# Designing a nanobody against ribosomal protein L7/L12

The target is ribosomal protein L7/L12 from *Allokutzneria*, possibly a single domain of it.

Target: MKIVPEGCDEFDVILLDAPGPRTPTLRIIREVTGWSIAEAREKIDNTPVLLLEATRKWRADQLKRRLADVGAKAEVRASE

Starting nanobody, numbered sequentially: QVQLQESGGGLVQAGGSLKLSCTASGLNFIILAMGWFRQIARKKREFVASIRVHRNIINYLDSVKGRFIISRDDAKNTLYLQMNSLKPEDTAVYYCAALVYQLSGGELSKTEYWGQGTQVTVSS

Structure prediction before any mutation:
């Protein structure tokens, strides 16, 4: 059974863990999601978190790289 | 692991209404989509309605359009199905299903979960 129809070449970015410094991680996450500081803080403490849905591969890879640079672990997965 | 618990089924006269609920509980998951399916006696389980949670895309089985309304309370991880103008042919066991990203042991997977079902009986 398939609940969701197949998508195009689109990608999700999922935050898996954020053990590094909180401030730089929160800044990156708020920039891409638009969340408040309180909302972003709650999300970081309750991984996994969907940061982007159905975005281009280059954008997803860039976000994953930016998060890795500050010690956060994220994964890029095809939306479909 | 994720568990889905349906409620709200029962016996109702034709033309009546019922509201089904389905609550998702568990740890370390992200709900991508939820939906309702039904099992009419002696028939295959059929799709009724679905919602893609983050894109807010809703689909309905043609025969329930205009009568059934799917909705969701994101804060409670609860899916609803408002069933109006019910007909005897709507009699079935209604199942909730969810597609999730599940993180377990550092590994992310995309998994489907199903509830145990709730009976809806529409008398003429």
């Amino acid at each position: 059974m398939k609940i969701v129809p197949e998508g195009c070449d689109e990608f999700d970015v999922i935050l898996l863990d954020a053990p590094g410094p909180r401030t730089p991680t929160l800044r990156i996450i708020r920039e891409v999601t638009g969340w408040s500081i309180a909302e972003a803080r709650e999300k970081i403490d309750n991984t996994p978190v969907l940061l982007l849905e159905a975005t281009r591969k280059w954008r997803a890879d860039q976000l994953k790289r930016r998060l890795a640079d500050v010690g956060a672990k994220a994964e890029v997965r095809a939306s479909e | 692991q994720v568990q889905l618990q349906e409620s709200g089924g029962g016996l109702v006269q034709a033309g009546g209404s019922l509201k089904l609920s389905c609550t998702a509980s568990g740890l370390n998951f992200i709900i991508l989509a939820m939906g309702w399916f039904r099992q009419i006696a002696r028939k295959k389980r059929e799709f009724v309605a679905s919602i893609r949670v983050h894109r807010n895309i809703i689909n309905y089985l043609d025969s329930v359009k205009g009568r059934f309304i799917i909705s969701r309370d994101d804060a409670k991880n609860t899916l609803y199905l408002q069933m109006n103008s019910l007909k005897p042919e709507d009699t079935a066991v209604y199942y909730c299903a969810a597609l999730v990203y599940q993180l377990s042991g550092g590994e992310l997977s995309k998994t489907e979960y199903w509830g145990q079902g709730t009976q809806v009986t529409v008398s003429s």

Every structure and outcome here is a computed prediction, not a measurement.

## The CDR1 and CDR2 contacts

Trial 1 changes the binder with Ile30→Val in CDR1 and Arg55→Leu in CDR2. The bottom line is improved predicted binding, making this the running best. The smaller Val30 keeps target Pro48 and Leu50 but leaves Val49, while binder Leu32 also reaches Leu50. Leu55 lies against target Glu53, as the arginine did. Neither change can be credited alone.

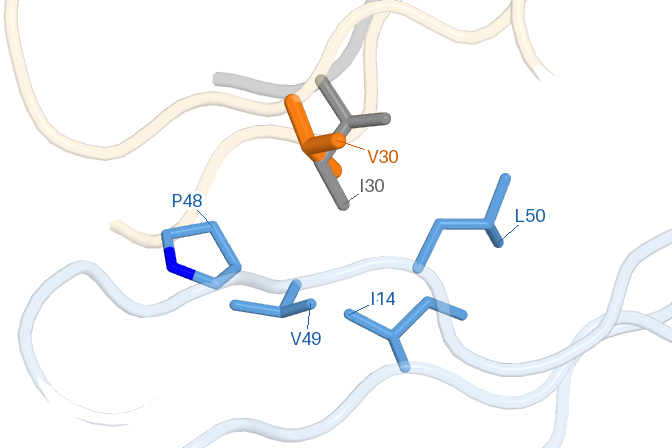
Ile30→Val near target Pro48, Val49 and Leu50, with the old side chain gray, the new one orange and target residues blue. Throughout, dashed lines are the polar contacts of just the one model drawn; a bond that most other predictions lack is treated as absent in the text.

Trial 2 combines Arg52→Met, His54→Gly and Leu55→Lys in CDR2. The variant looks like a far worse binder in the prediction, and is dropped. No reliable pose emerges. Methionine cannot keep Arg52's salt bridge to target Glu53, and glycine has no side chain to cover target Leu50; either loss could matter.

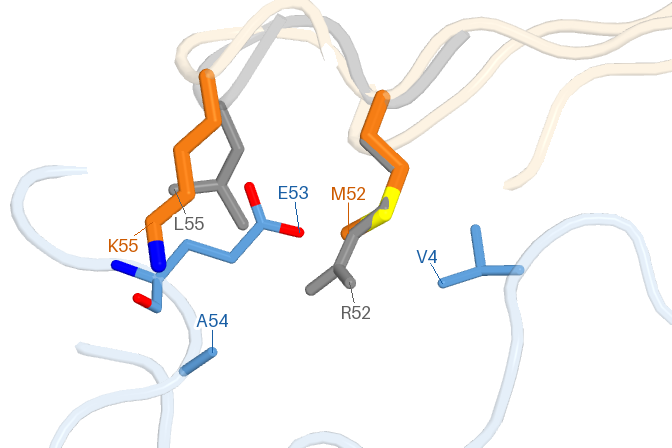
Arg52→Met and Leu55→Lys, laid onto the earlier pose, near target Val4, Glu53 and Ala54.

Trial 3 makes Val30→Leu, Leu32→Ile and Ala33→Gly in CDR1. Predicted binding strength seems far lower, so the running best stays. Leu30 keeps target Pro48 and Leu50, but Ile32 leaves Leu50 and only grazes target Asp12, Glu53 and Ser79. Isoleucine branches closer to the backbone, which may fit poorly here, and Gly33 may loosen the loop.

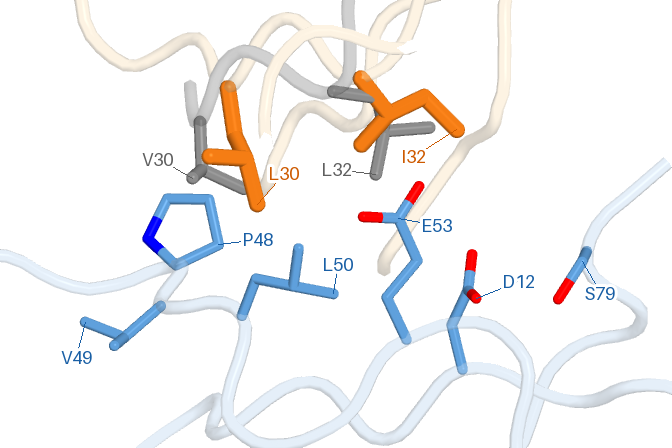
Val30→Leu and Leu32→Ile among target Asp12, Pro48, Leu50 and Glu53.

## CDR3 and the target's two ends

Trial 4 brings Asn28→Gly in CDR1, His54→Leu in CDR2 and Lys110→Arg in CDR3. Predicted binding improves, giving a new running best. Where histidine touched target Leu50, Leu54 also reaches Leu52, a plausible hydrophobic gain. Arg110 rests against target Ser79 and keeps the hydrogen bond to its backbone, but loses the one to Ala78. Position 28 remains peripheral.

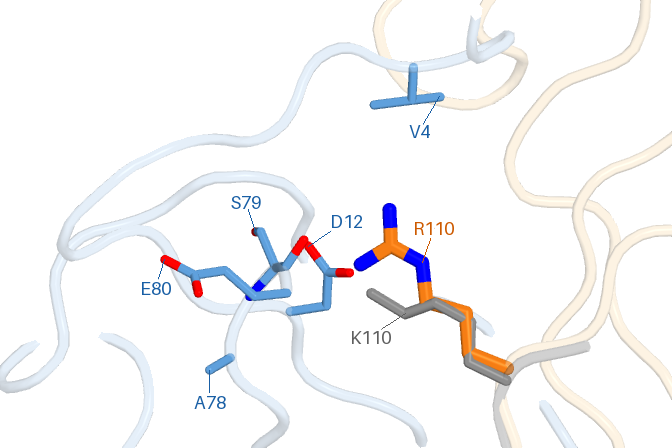
Lys110→Arg beside target Ala78, Ser79 and Glu80.

Trial 5 tries Gly28→Thr, plus Ala98→Leu and Tyr101→Phe in CDR3. The model rates this a much worse binder than the running best, and it is discarded. Its placement is uncertain. Tyr101 lay against target Ile14, Leu50 and Arg77 and hydrogen-bonded to Asp12. Phenylalanine lacks the hydroxyl for that bond, though the added bulk at 28 or 98 could also hurt.

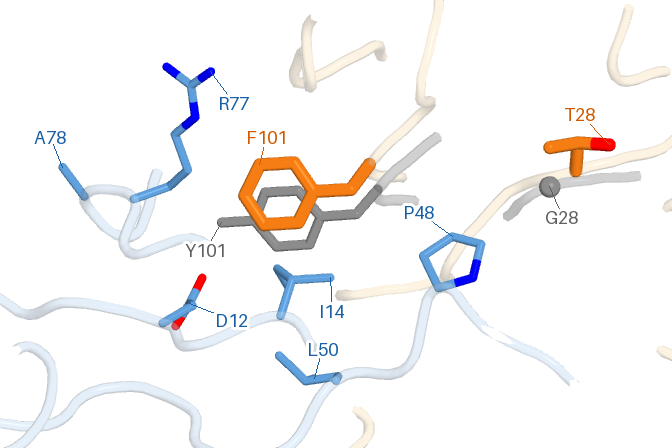
Tyr101→Phe and Gly28→Thr, with target Asp12, Ile14, Pro48 and Arg77.

Trial 6 joins Ala33→Thr and Met34→Glu in CDR1 with Leu55→Arg. Computed binding strength seems about level, and the running best is unchanged. Binder positions 33 and 34 leave target Ile3, and Arg52 and Leu99 leave target Val4, suggesting that the target's N-terminus contributes little. Arg55 touches target Glu53 without forming a salt bridge.

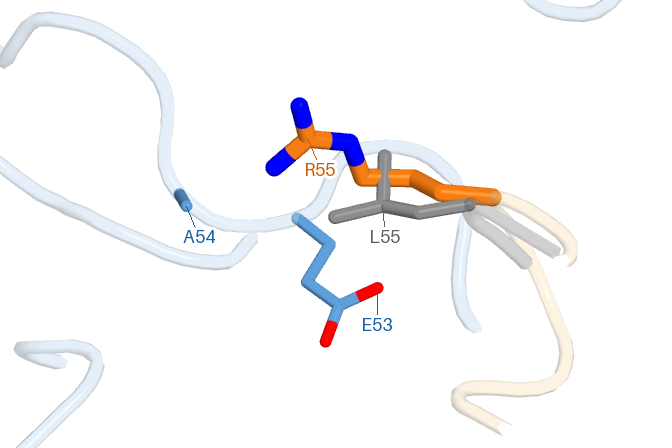
Leu55→Arg next to target Glu53 and Ala54.

Trial 7 pairs Ala33→Thr with Leu99→Lys and Glu112→Asp in CDR3. The result is improved predicted binding, and all three carry forward. Contacts with target Ile3 and Val4 again fall away, and binder Arg110 gains a hydrogen bond to the backbone of target Ala78. Lys99 merely brushes target Glu80, although their opposite charges may help. Trial 6 showed similar shifts without improving, so contacts do not clearly explain the gain.

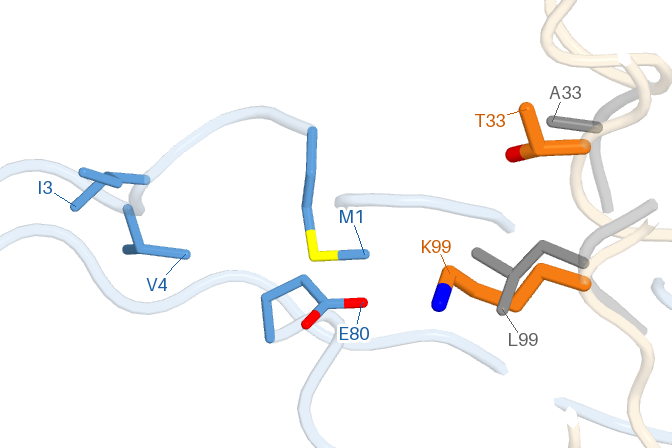
Leu99→Lys and Ala33→Thr, with target Ile3, Val4 and Glu80.

## The hydrophobic surface

Trial 8 makes Phe29→Trp in CDR1, Leu54→Phe, and Leu108→Asp in CDR3. This looks like a far worse binder in the model, and is set aside. The complex cannot be placed reliably. Leu108 covered target Ile14, Leu16, Glu75 and Arg77, with a backbone hydrogen bond to Arg77. Aspartate would put a charge on that largely nonpolar patch, making it a likely contributor.

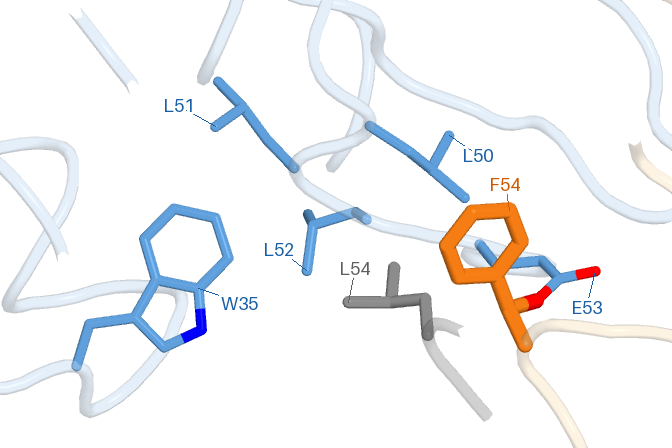
Leu54→Phe beside target Trp35, Leu50 and Leu52.

Trial 9 combines Leu54→Phe with Lys99→Asp and Thr111→Glu in CDR3. Binding strength is predicted to be lower, so the running best holds. Phe54 spreads along target Leu50 through Glu53, but binder Val30 and Tyr101 lose Leu50, and Leu32 loses Glu53. The ring may displace its neighbors. The new acids make no lasting contact but might repel this acidic region.

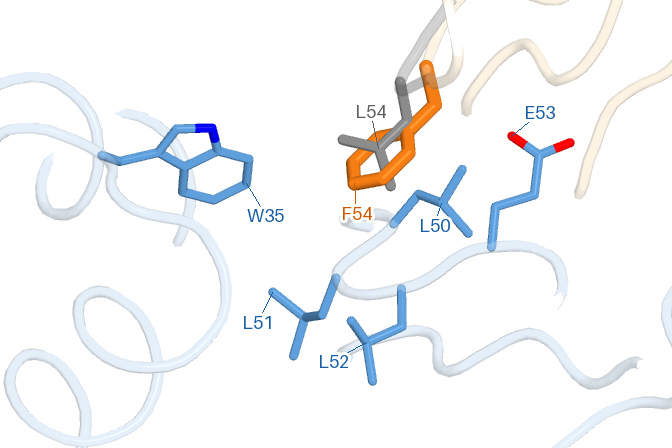
Leu54→Phe along target Leu50, Leu51, Leu52 and Glu53.

Trial 10 changes CDR3 with Leu103→His and Leu108→Gly. The verdict is much poorer predicted binding, and neither is kept. No dependable pose is found. Leu103 bridged target Leu16 and Pro48, while Leu108 shared Leu16. A polar ring and a missing side chain would both cover this surface less well.

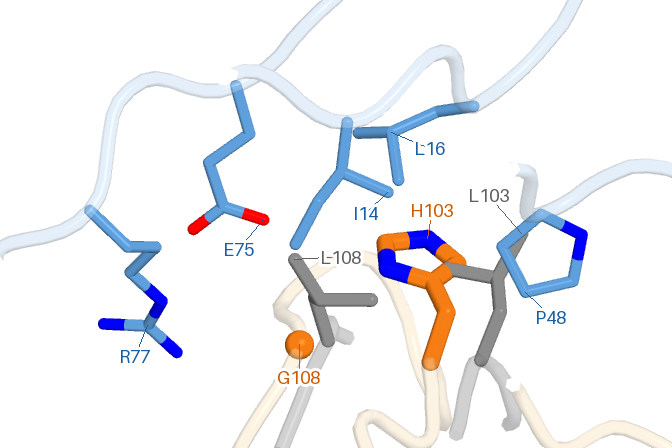
Leu108→Gly and Leu103→His, with target Ile14, Leu16, Pro48 and Arg77.

Trial 11 tries Val30→Ala and Tyr101→Lys. The variant is modelled as a far worse binder than the running best, and is dropped. Its position is unresolved. Alanine offers target Pro48 and Leu50 less surface. Lysine could in principle pair with target Asp12, but lacks the flat ring that lay against Ile14, Leu50 and Arg77.

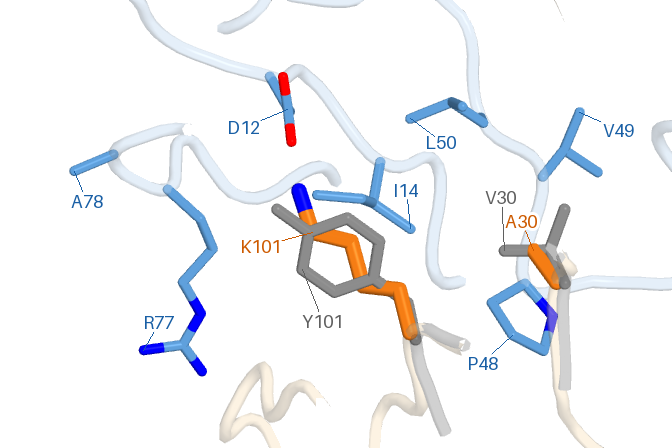
Tyr101→Lys and Val30→Ala, laid onto the earlier pose, near target Asp12, Ile14, Pro48 and Leu50.

Trial 12 restores starting residues with Leu54→His, Leu55→Arg and Arg110→Lys. Expected binding strength is lower, and the running best stands. His54 keeps target Leu50 but loses Leu52, while binder Leu32 loses target Glu53 and Tyr101 loses Leu50. Lys110 hydrogen-bonds to the backbone of target Ala78 and Ser79, so the cost more likely lies in CDR2.

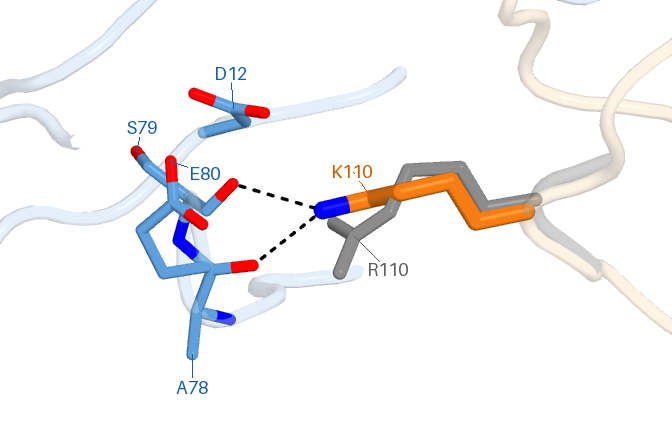
Arg110→Lys near target Ala78, Ser79 and Glu80.

Trial 13 alters CDR2 with Leu54→Gln, Leu55→Arg and Asn56→Gly. It comes out with poorer predicted binding and is not kept. Gln54 gains a hydrogen bond to the backbone of target Leu51 but loses Leu52, and binder Leu32 and Tyr101 lose the same contacts as in trial 12. Position 56 stays clear of the target. Since Arg55 was tolerated in trial 6, losing Leu54 is the likelier cause.

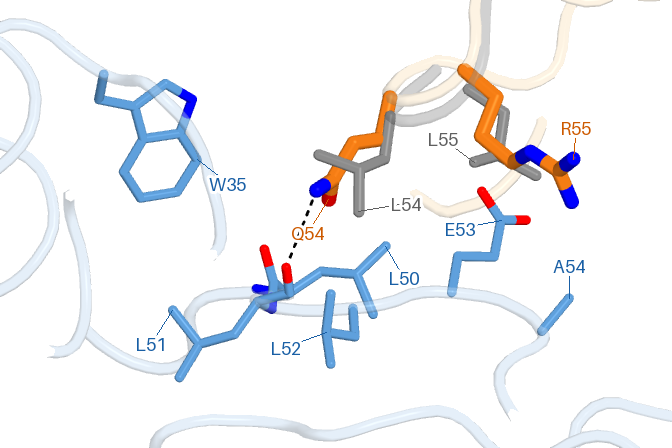
Leu54→Gln and Leu55→Arg along target Leu50, Leu51, Leu52 and Glu53.

## Around target Asp12 and Glu53

Trial 14 combines Arg52→Asn and Tyr101→Phe. The prediction makes this a much worse binder, leaving the running best in place. No convincing pose forms. The changes remove both the charge that paired with target Glu53 and the hydroxyl that bonded to target Asp12, so their effects cannot be separated.

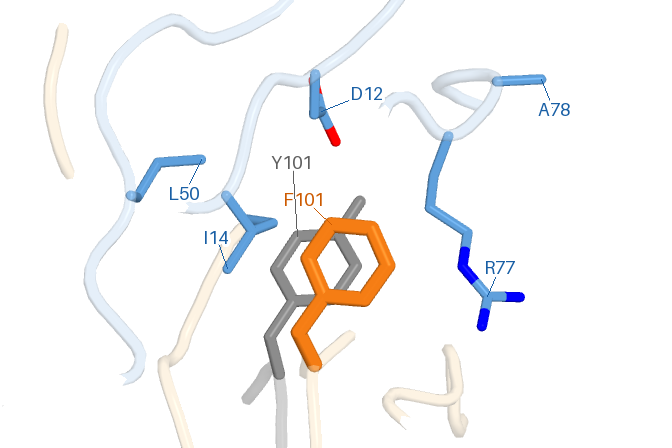
Tyr101→Phe among target Asp12, Ile14, Leu50 and Arg77.

Trial 15 makes Arg52→Tyr, Tyr101→Phe and Leu108→Ile. Modelled binding strength seems far lower, and the variant is discarded. Again the pose is uncertain. The same salt bridge and hydrogen bond are sacrificed, so this says little about whether isoleucine alone could cover target Ile14 and Leu16.

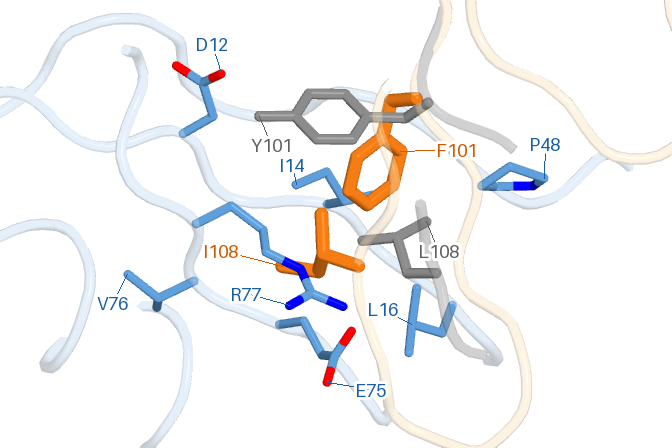
Tyr101→Phe and Leu108→Ile, laid onto the earlier pose, near target Asp12, Ile14, Leu16 and Arg77.

Trial 16 introduces Leu32→Lys and Arg110→Glu. On balance, predicted binding is about the same, and the running best stays. Lys32 keeps target Leu50 and Glu53, adding a salt bridge to Asp12 and a hydrogen bond to Ser79. Glu110 loses the bond to target Ala78 and sits near the like charge of Glu80. A gain and a loss may be cancelling.

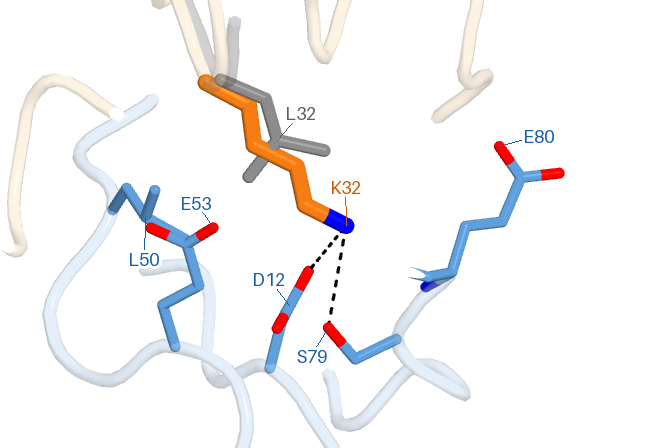
Leu32→Lys among target Asp12, Leu50, Glu53 and Ser79.

## The whole interface

The best design overall comes from trial 7 and includes the changes of trials 1 and 4. It is predicted to bind far better than the start, with a confidently modelled interface.

Final nanobody: QVQLQESGGGLVQAGGSLKLSCTASGLGFVILTMGWFRQIARKKREFVASIRVLLNIINYLDSVKGRFIISRDDAKNTLYLQMNSLKPEDTAVYYCAAKVYQLSGGELSRTDYWGQGTQVTVSS

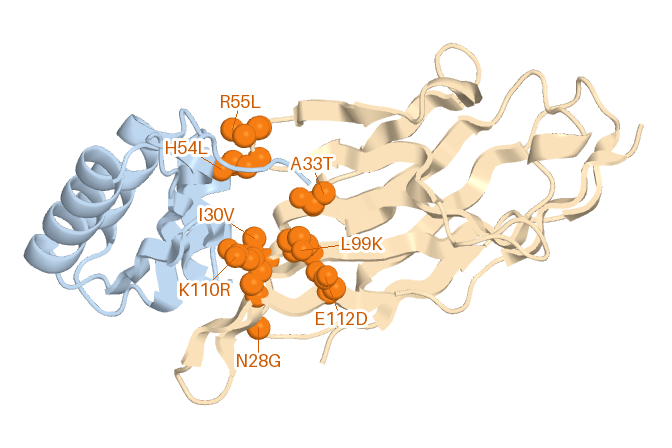
The final complex, with the target pale blue, the binder pale orange and side chains that differ from the start as orange spheres.

No change was tested alone, so these preferences are inferences. The predictions favor moderately sized aliphatic side chains over the target's hydrophobic surface: binder Val30 on Pro48 and Leu50, Leu32 on Leu50, Leu54 on Leu50 and Leu52, Leu103 on Leu16 and Pro48, and Leu108 on Ile14 and Leu16.

They also favor binder Tyr101, with its ring against target Ile14, Leu50 and Arg77 and its hydroxyl at Asp12, and binder Arg52 paired with target Glu53. Every variant replacing Arg52, Tyr101 or Leu108 fares far worse. A basic residue at binder position 110 seems suited to the target's backbone around Ala78. Position 55 appears more forgiving, lysine may suit 32, and contact with the target's N-terminus looks dispensable.

The predictions argue against aromatic or polar residues at binder position 54, stripping hydrophobic cover from 103 and 108, and probably acids near target Glu80.